The surface this nanobody covers is a stretch of helix and loop on a response regulator receiver domain-containing protein from Chitinophagaceae. The helices present leucines and a valine among polar and charged side chains, a pair of histidines sits where helix gives way to loop, and the loops add asparagine, aspartate and serine. The structures here are modelled, so every effect on binding should be read as a prediction and not a measurement.

Target sequence: MNNHLKLLAVGYDPAIMQVVERLLNSHTGWHGVIALTREEGLEKLLNENYDALLLCVGVSADDEEAFHRVVNNHHLSTIIIRHYGGGSGLLENELRAALDHQQ

Starting nanobody: QVQLQESGGGLVQPGGSLRLSCAASGFTIRYKGMYWVRQAPEKGLEWVSTINGRRDRTYYADSVKGRFTVSRDNAKNTLYLQMNSLKPEDAAQYYCAKLGVIGGEVRYAYRGQGTQVTVSS

Numbering runs sequentially along each chain, without an antibody scheme. In the starting model, the binder's CDR3 lays Leu99, Val101 and Val106 against the helical surface around target Leu42 and Leu46, while its Lys98 hydrogen-bonds to target Asn47. Binder Tyr35 meets target His74, and binder Trp47, Thr50, Asn52 and Tyr59 gather around target His75. Binder Arg54 pairs with target Asp51. Each variant is compared with the reference, the best design so far, which is initially this starting nanobody.

Problem: What does Y31N do, exchanging a CDR1 aromatic ring for a small amide?

Solution: Predicted affinity is higher. Binder Tyr31 only grazes target Asn49, and Asn31 does the same. The gain appears in CDR2, where the backbone of binder Gly53 now hydrogen-bonds to Asn49. The benefit may therefore be indirect, with the smaller side chain letting the neighbouring loop settle. This variant becomes the reference.

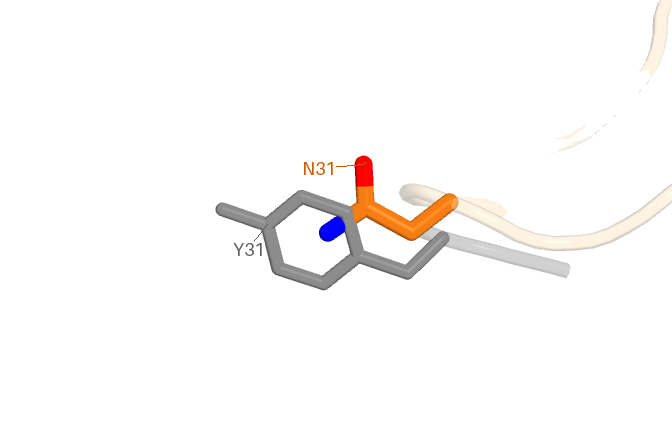
Y31N, with no target residue near enough to draw; close-ups show the old side chain in gray, the new one in orange and any target residues in blue. Here and below, any dashes link polar atoms that lie close in one sampled model; only those that persist from model to model count as bonds in the text.

Problem: How does the binder respond to L99H in CDR3?

Solution: It is much less likely to bind, by the model. Binder Leu99 rests against target Leu46 and His74, whereas the histidine variant cannot be placed reliably on the target. A flat, polar ring is probably a poor substitute for leucine against this nonpolar surface. Leu99 stays.

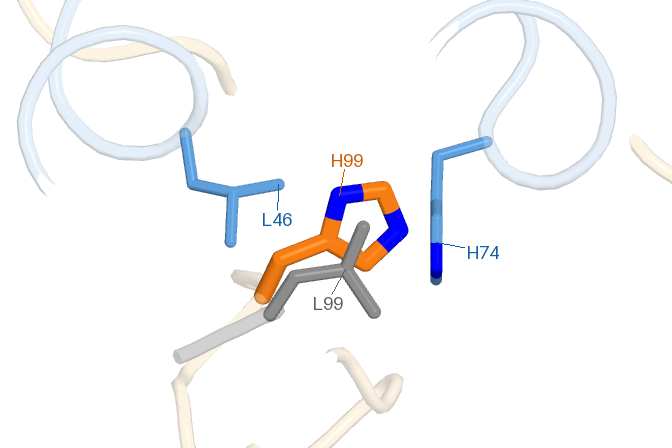
L99H beside target Leu46 and His74.

Problem: What happens when G100V gives the next CDR3 position a branched side chain?

Solution: The predicted effect is strongly negative. Binder Gly100 makes only glancing contact with target Leu46, yet with valine no dependable complex emerges. That faint contact does not explain the loss. Glycine may allow a bend or a close approach that valine cannot, and it is retained.

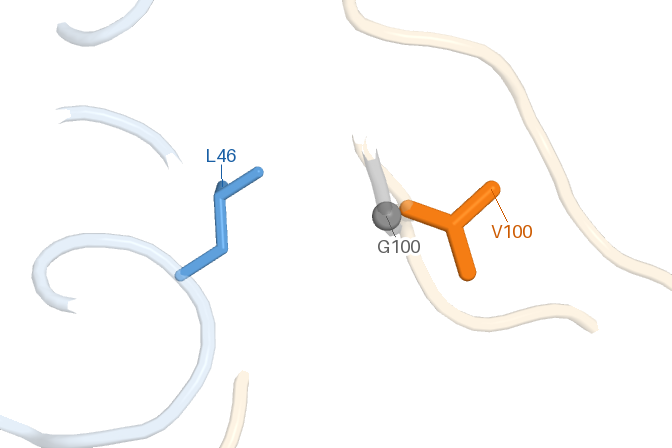
G100V with target Leu46.

Problem: V101W puts a large aromatic ring into CDR3. Which way does the prediction move?

Solution: Predicted affinity is far lower, and the edit is dropped. In the reference, binder Val101 sits against target Leu42 and Glu43. The variant has no trustworthy binding position to inspect, but tryptophan plausibly needs more room than this spot on the helix offers.

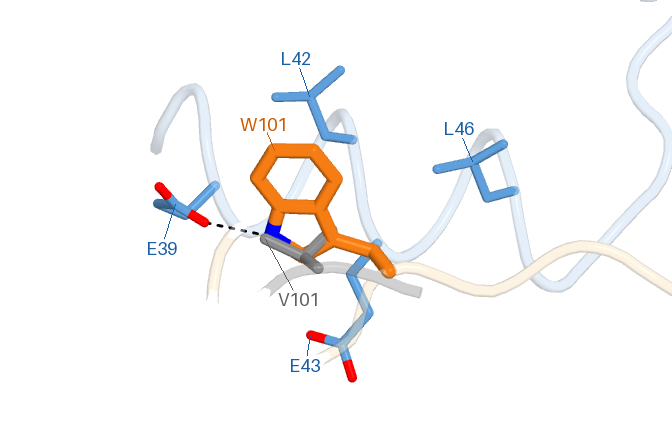
V101W among target Glu39, Leu42, Glu43 and Leu46.

Problem: In CDR2, what follows from N52L, which keeps roughly the same size but removes the polarity?

Solution: The model makes binding much less likely. Binder Asn52 hydrogen-bonds to the backbone of target His75, and the leucine variant finds no convincing fit. A leucine side chain cannot make that bond, so it may leave a polar backbone group covered but without a partner. The reference keeps Asn52.

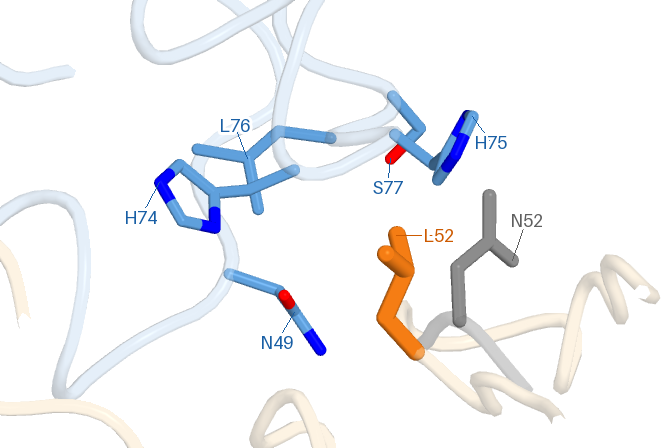
N52L with target Asn49, His74, His75, Leu76 and Ser77.

Problem: V106I adds a single carbon to a CDR3 side chain. What is the result?

Solution: The edit has a large negative predicted effect. Binder Val106 nestles against target Leu42, Leu46 and Val70, while with isoleucine the arrangement of the complex is uncertain. Both residues are hydrophobic and branched, which suggests that the difficulty lies in a tight fit. Val106 remains.

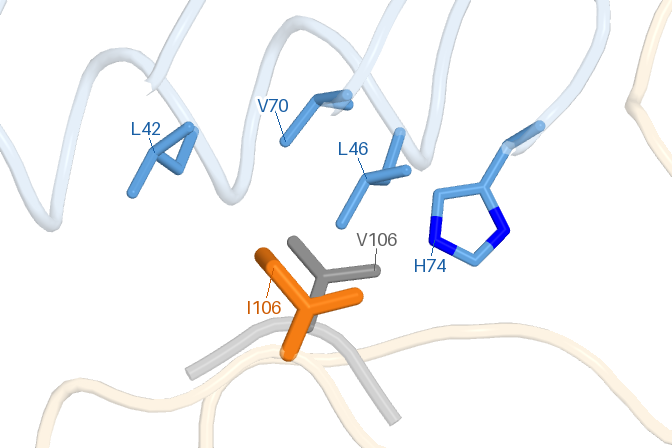
V106I against target Leu42, Leu46, Val70 and His74.

Problem: How does K98N fare, trading a long, charged CDR3 side chain for a short, neutral one?

Solution: Predicted affinity is much lower, so Lys98 is kept. This lysine hydrogen-bonds to target Asn47, and the variant yields no reliable interface. Asparagine can form hydrogen bonds too, but it may fall short of this partner. The lost charge could also matter, and the edit does not separate the two effects.

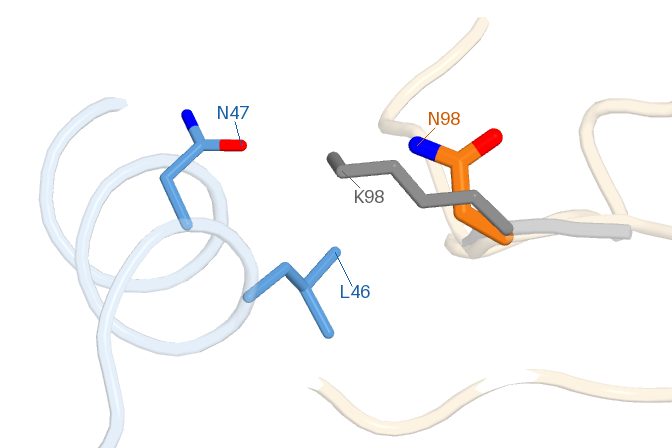
K98N near target Leu46 and Asn47.

Problem: R54K swaps one positive residue for another in CDR2. Does it matter?

Solution: The variant is more likely to bind, by the model. Like the arginine, binder Lys54 forms a salt bridge with target Asp51 and leans on target Ser77. Nearby, binder Asn52 gains a hydrogen bond to Ser77. Lysine's smaller tip may make room for that bond while preserving the charge pair. R54K joins Y31N in the reference.

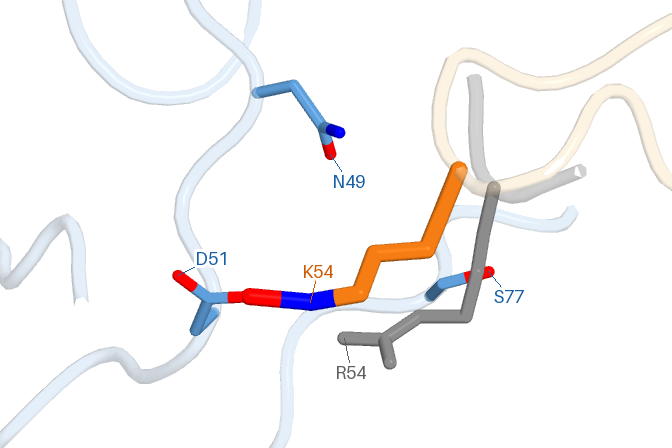
R54K with target Asn49, Asp51 and Ser77.

Problem: What comes of Y59S, which leaves a hydroxyl at this CDR2 position but no ring?

Solution: The predicted effect is sharply negative. Binder Tyr59 lies against target His75, and with serine the model cannot settle on a bound arrangement. Serine is probably too small to replace the broad surface that tyrosine offers the histidine. The reference stands.

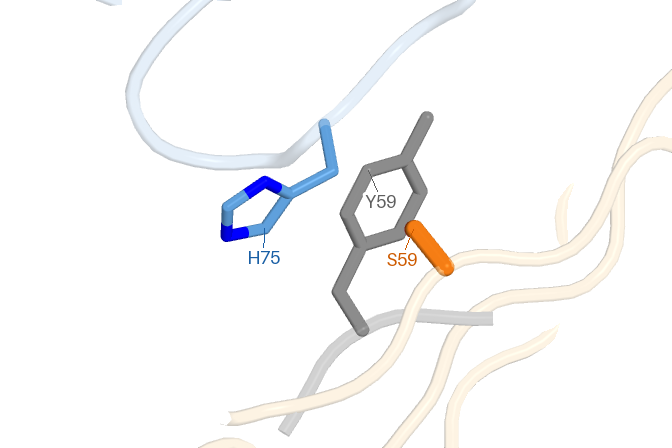
Y59S beside target His75.

Problem: Back in CDR3, what does L99I do by moving the side chain's branch point?

Solution: Binding becomes far less likely in the model. The contacts of binder Leu99 with target Leu46 and His74 give way to a complex too uncertain to interpret. Isoleucine matches leucine in size and hydrophobicity, so this result, together with L99H, points to a need for leucine's particular shape. The edit is set aside.

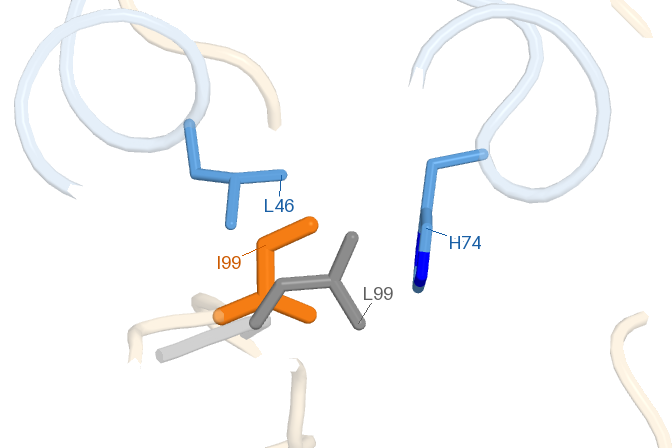
L99I with target Leu46 and His74.

Problem: Y59V places a compact hydrophobic residue in CDR2. How does it compare with the reference?

Solution: Its predicted affinity is lower, though the drop is smaller than with serine. Binder Val59 still touches target His75, as tyrosine does. Valine seems to supply some of the nonpolar contact without matching the ring's coverage, and Tyr59 stays.

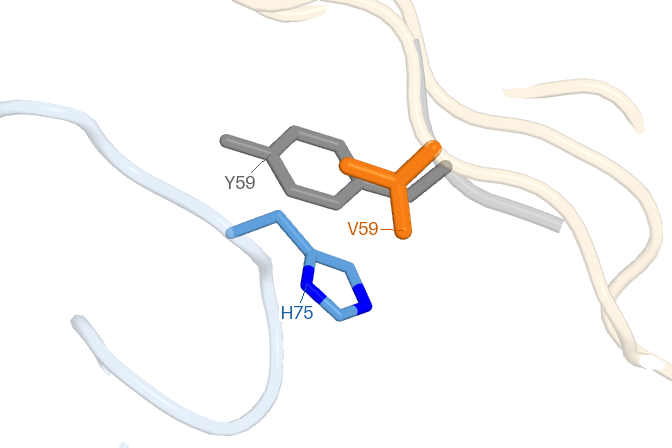
Y59V next to target His75.

Problem: And what of Y59R, which makes the same position long and positively charged?

Solution: Predicted affinity is far lower. Where binder Tyr59 rests on target His75, arginine leaves the nanobody without a credible placement. Size alone apparently does not suffice, and flexibility or charge may count against it. Tyrosine is retained, with serine, valine and arginine together suggesting that a ring suits this histidine.

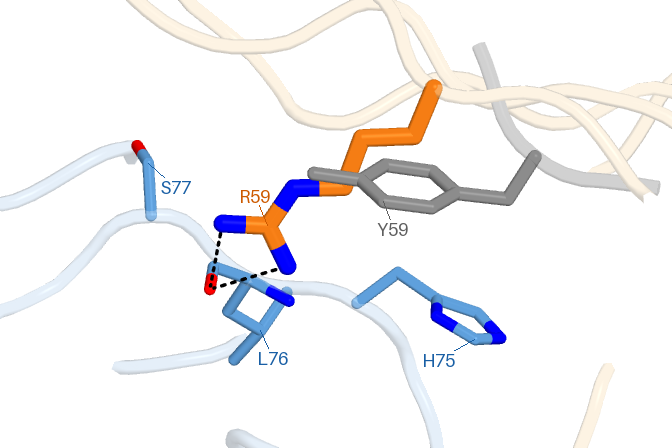
Y59R with target His75, Leu76 and Ser77.

Problem: Y108F removes a hydroxyl from a CDR3 ring. What changes?

Solution: By the model, the variant is much less likely to bind, and it is not carried forward. Binder Tyr108 merely brushes target His74, yet phenylalanine gives no dependable complex. The contacts do not account for this. The hydroxyl might support the binder's own loop, but that is conjecture.

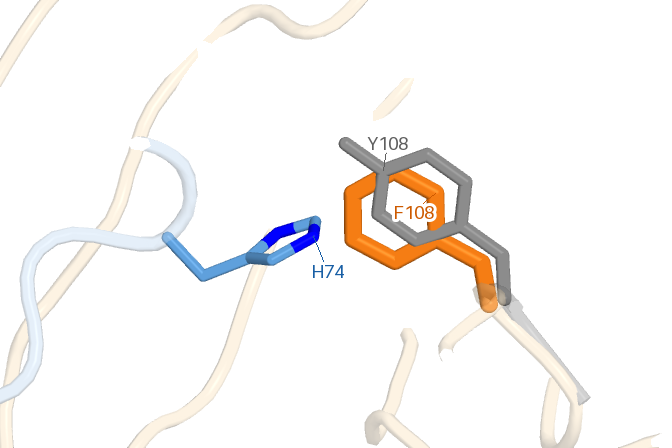
Y108F near target His74.

Problem: What is the effect of T50N, which replaces a hydroxyl-bearing CDR2 side chain with an amide?

Solution: The predicted effect is positive. Binder Thr50 simply rests against target His75, while Asn50 keeps that contact and adds a hydrogen bond to it. The amide probably reaches a partner that threonine's hydroxyl cannot. Binder Val106 also regains contact with target Leu42, which had lapsed in the preceding reference. T50N is carried forward with Y31N and R54K.

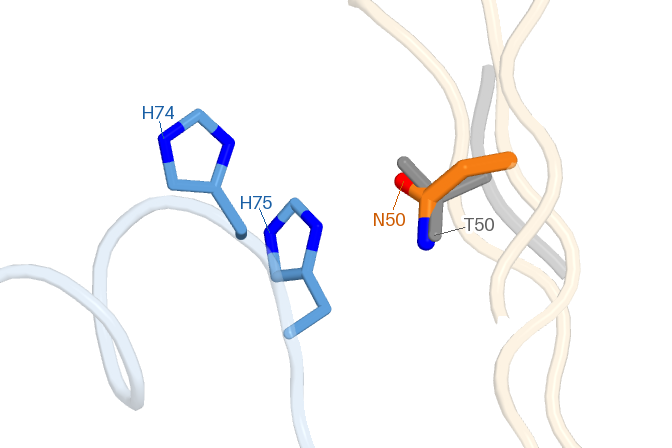
T50N with target His74 and His75.

Problem: G53S adds a small polar side chain to CDR2. Where does that leave the design?

Solution: It has lower predicted affinity. Binder Gly53 hydrogen-bonds through its backbone to target Asn49. Ser53 both bonds to Asn49 and presses against it, but the hydrogen bond from binder Asn52 to target Ser77 disappears. The added side chain may shift the loop, costing more next door than it gains locally. Gly53 is kept.

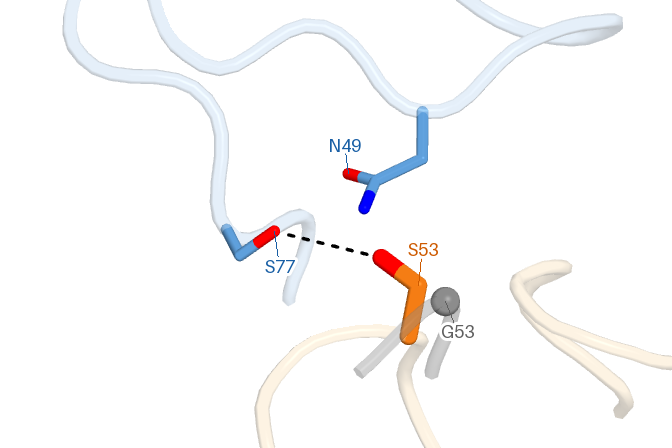
G53S with target Asn49 and Ser77.

Problem: How does the CDR3 edit L99H behave now that the reference also carries R54K and T50N?

Solution: Again the predicted effect is strongly negative. Binder Leu99 still lies against target Leu46 and His74, and the histidine variant still cannot be positioned with confidence. The CDR2 edits apparently do not make up for losing this leucine, so the reference is unchanged.

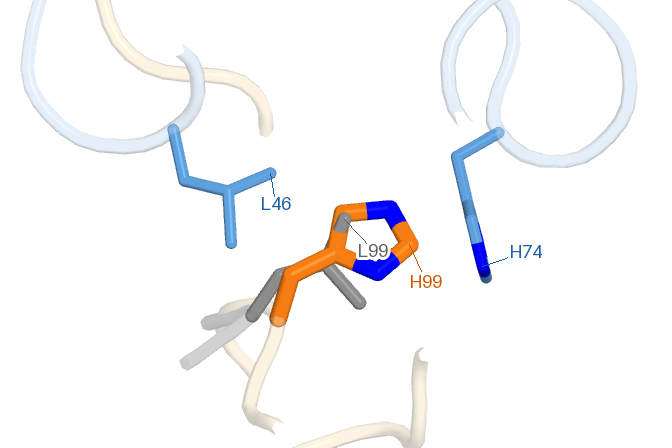
L99H laid onto the earlier design's pose, with target Leu46 and His74.

Problem: What does V101N do, making this CDR3 position polar with little change in size?

Solution: The model finds the variant far less likely to bind. Binder Val101 contacts target Leu42 and Glu43, and no reliable interface is found with asparagine. An amide is presumably a poor match for leucine and the nonpolar stem of glutamate. Taken with V101W, this suggests that the position needs to be both compact and hydrophobic. Valine remains.

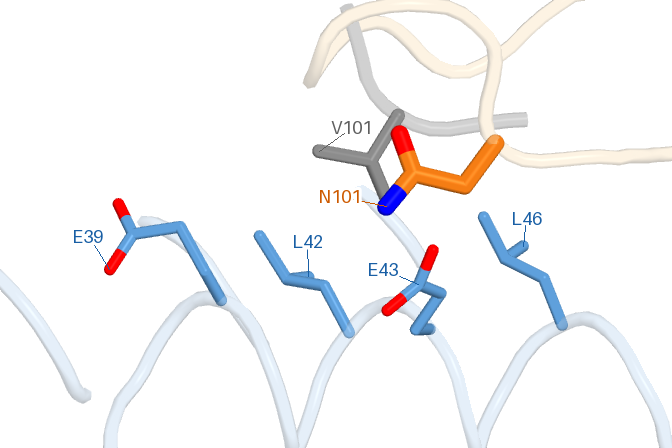
V101N among target Glu39, Leu42, Glu43 and Leu46.

Problem: G104A adds a methyl group to CDR3. How does the prediction respond?

Solution: Predicted affinity is lower, and the edit is left out. Binder Gly104 skims target Arg38, Glu39 and Leu42, whereas Ala104 skims only Glu39 and Leu42. Such light contacts explain little, though the methyl may restrict the loop or nudge it away from the helix.

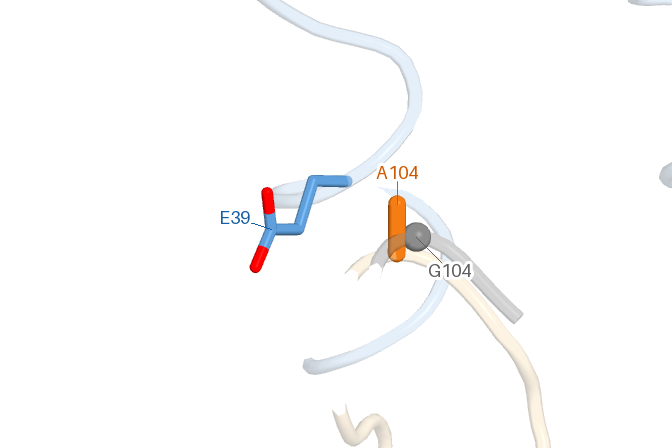
G104A beside target Glu39.

The best design overall carries Y31N, T50N and R54K. Its predicted affinity is much higher than that of the start, and its interface is modelled with moderate confidence.

Final nanobody: QVQLQESGGGLVQPGGSLRLSCAASGFTIRNKGMYWVRQAPEKGLEWVSNINGKRDRTYYADSVKGRFTVSRDNAKNTLYLQMNSLKPEDAAQYYCAKLGVIGGEVRYAYRGQGTQVTVSS

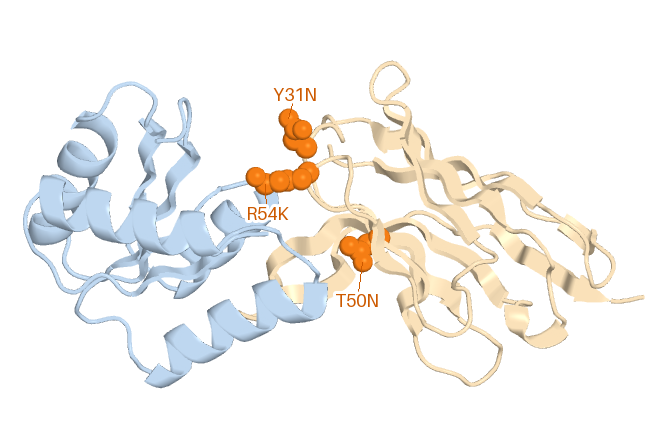
The whole final complex, with the target in pale blue, the binder in pale orange and the side chains changed by Y31N, T50N and R54K as orange spheres.

On the target's helical patch, the predictions favor closely fitted aliphatic side chains from CDR3: Leu99 against target Leu46 and His74, Val101 against target Leu42 and Glu43, and Val106 against target Leu42, Leu46 and Val70. Beside them, the long side chain of binder Lys98 reaches target Asn47.

Around the histidines and loops, they favor aromatic packing combined with well-placed polar groups. Binder Tyr59 covers target His75, while Asn50 bonds to that histidine and Asn52 to its backbone and to target Ser77. Binder Tyr35 and Trp47 also contact the histidines, although no variant tests them. Lysine is preferred to arginine at binder position 54, opposite target Asp51, and asparagine to tyrosine at position 31, where it accompanies a backbone bond from binder Gly53 to target Asn49.

The predictions argue against adding bulk, polarity or different branching to the hydrophobic CDR3 contacts, shortening Lys98, making Asn52 nonpolar or removing the ring of Tyr59. They also favor leaving binder Gly53, Gly100, Gly104 and the hydroxyl of Tyr108 in place, even where contact with the target is faint.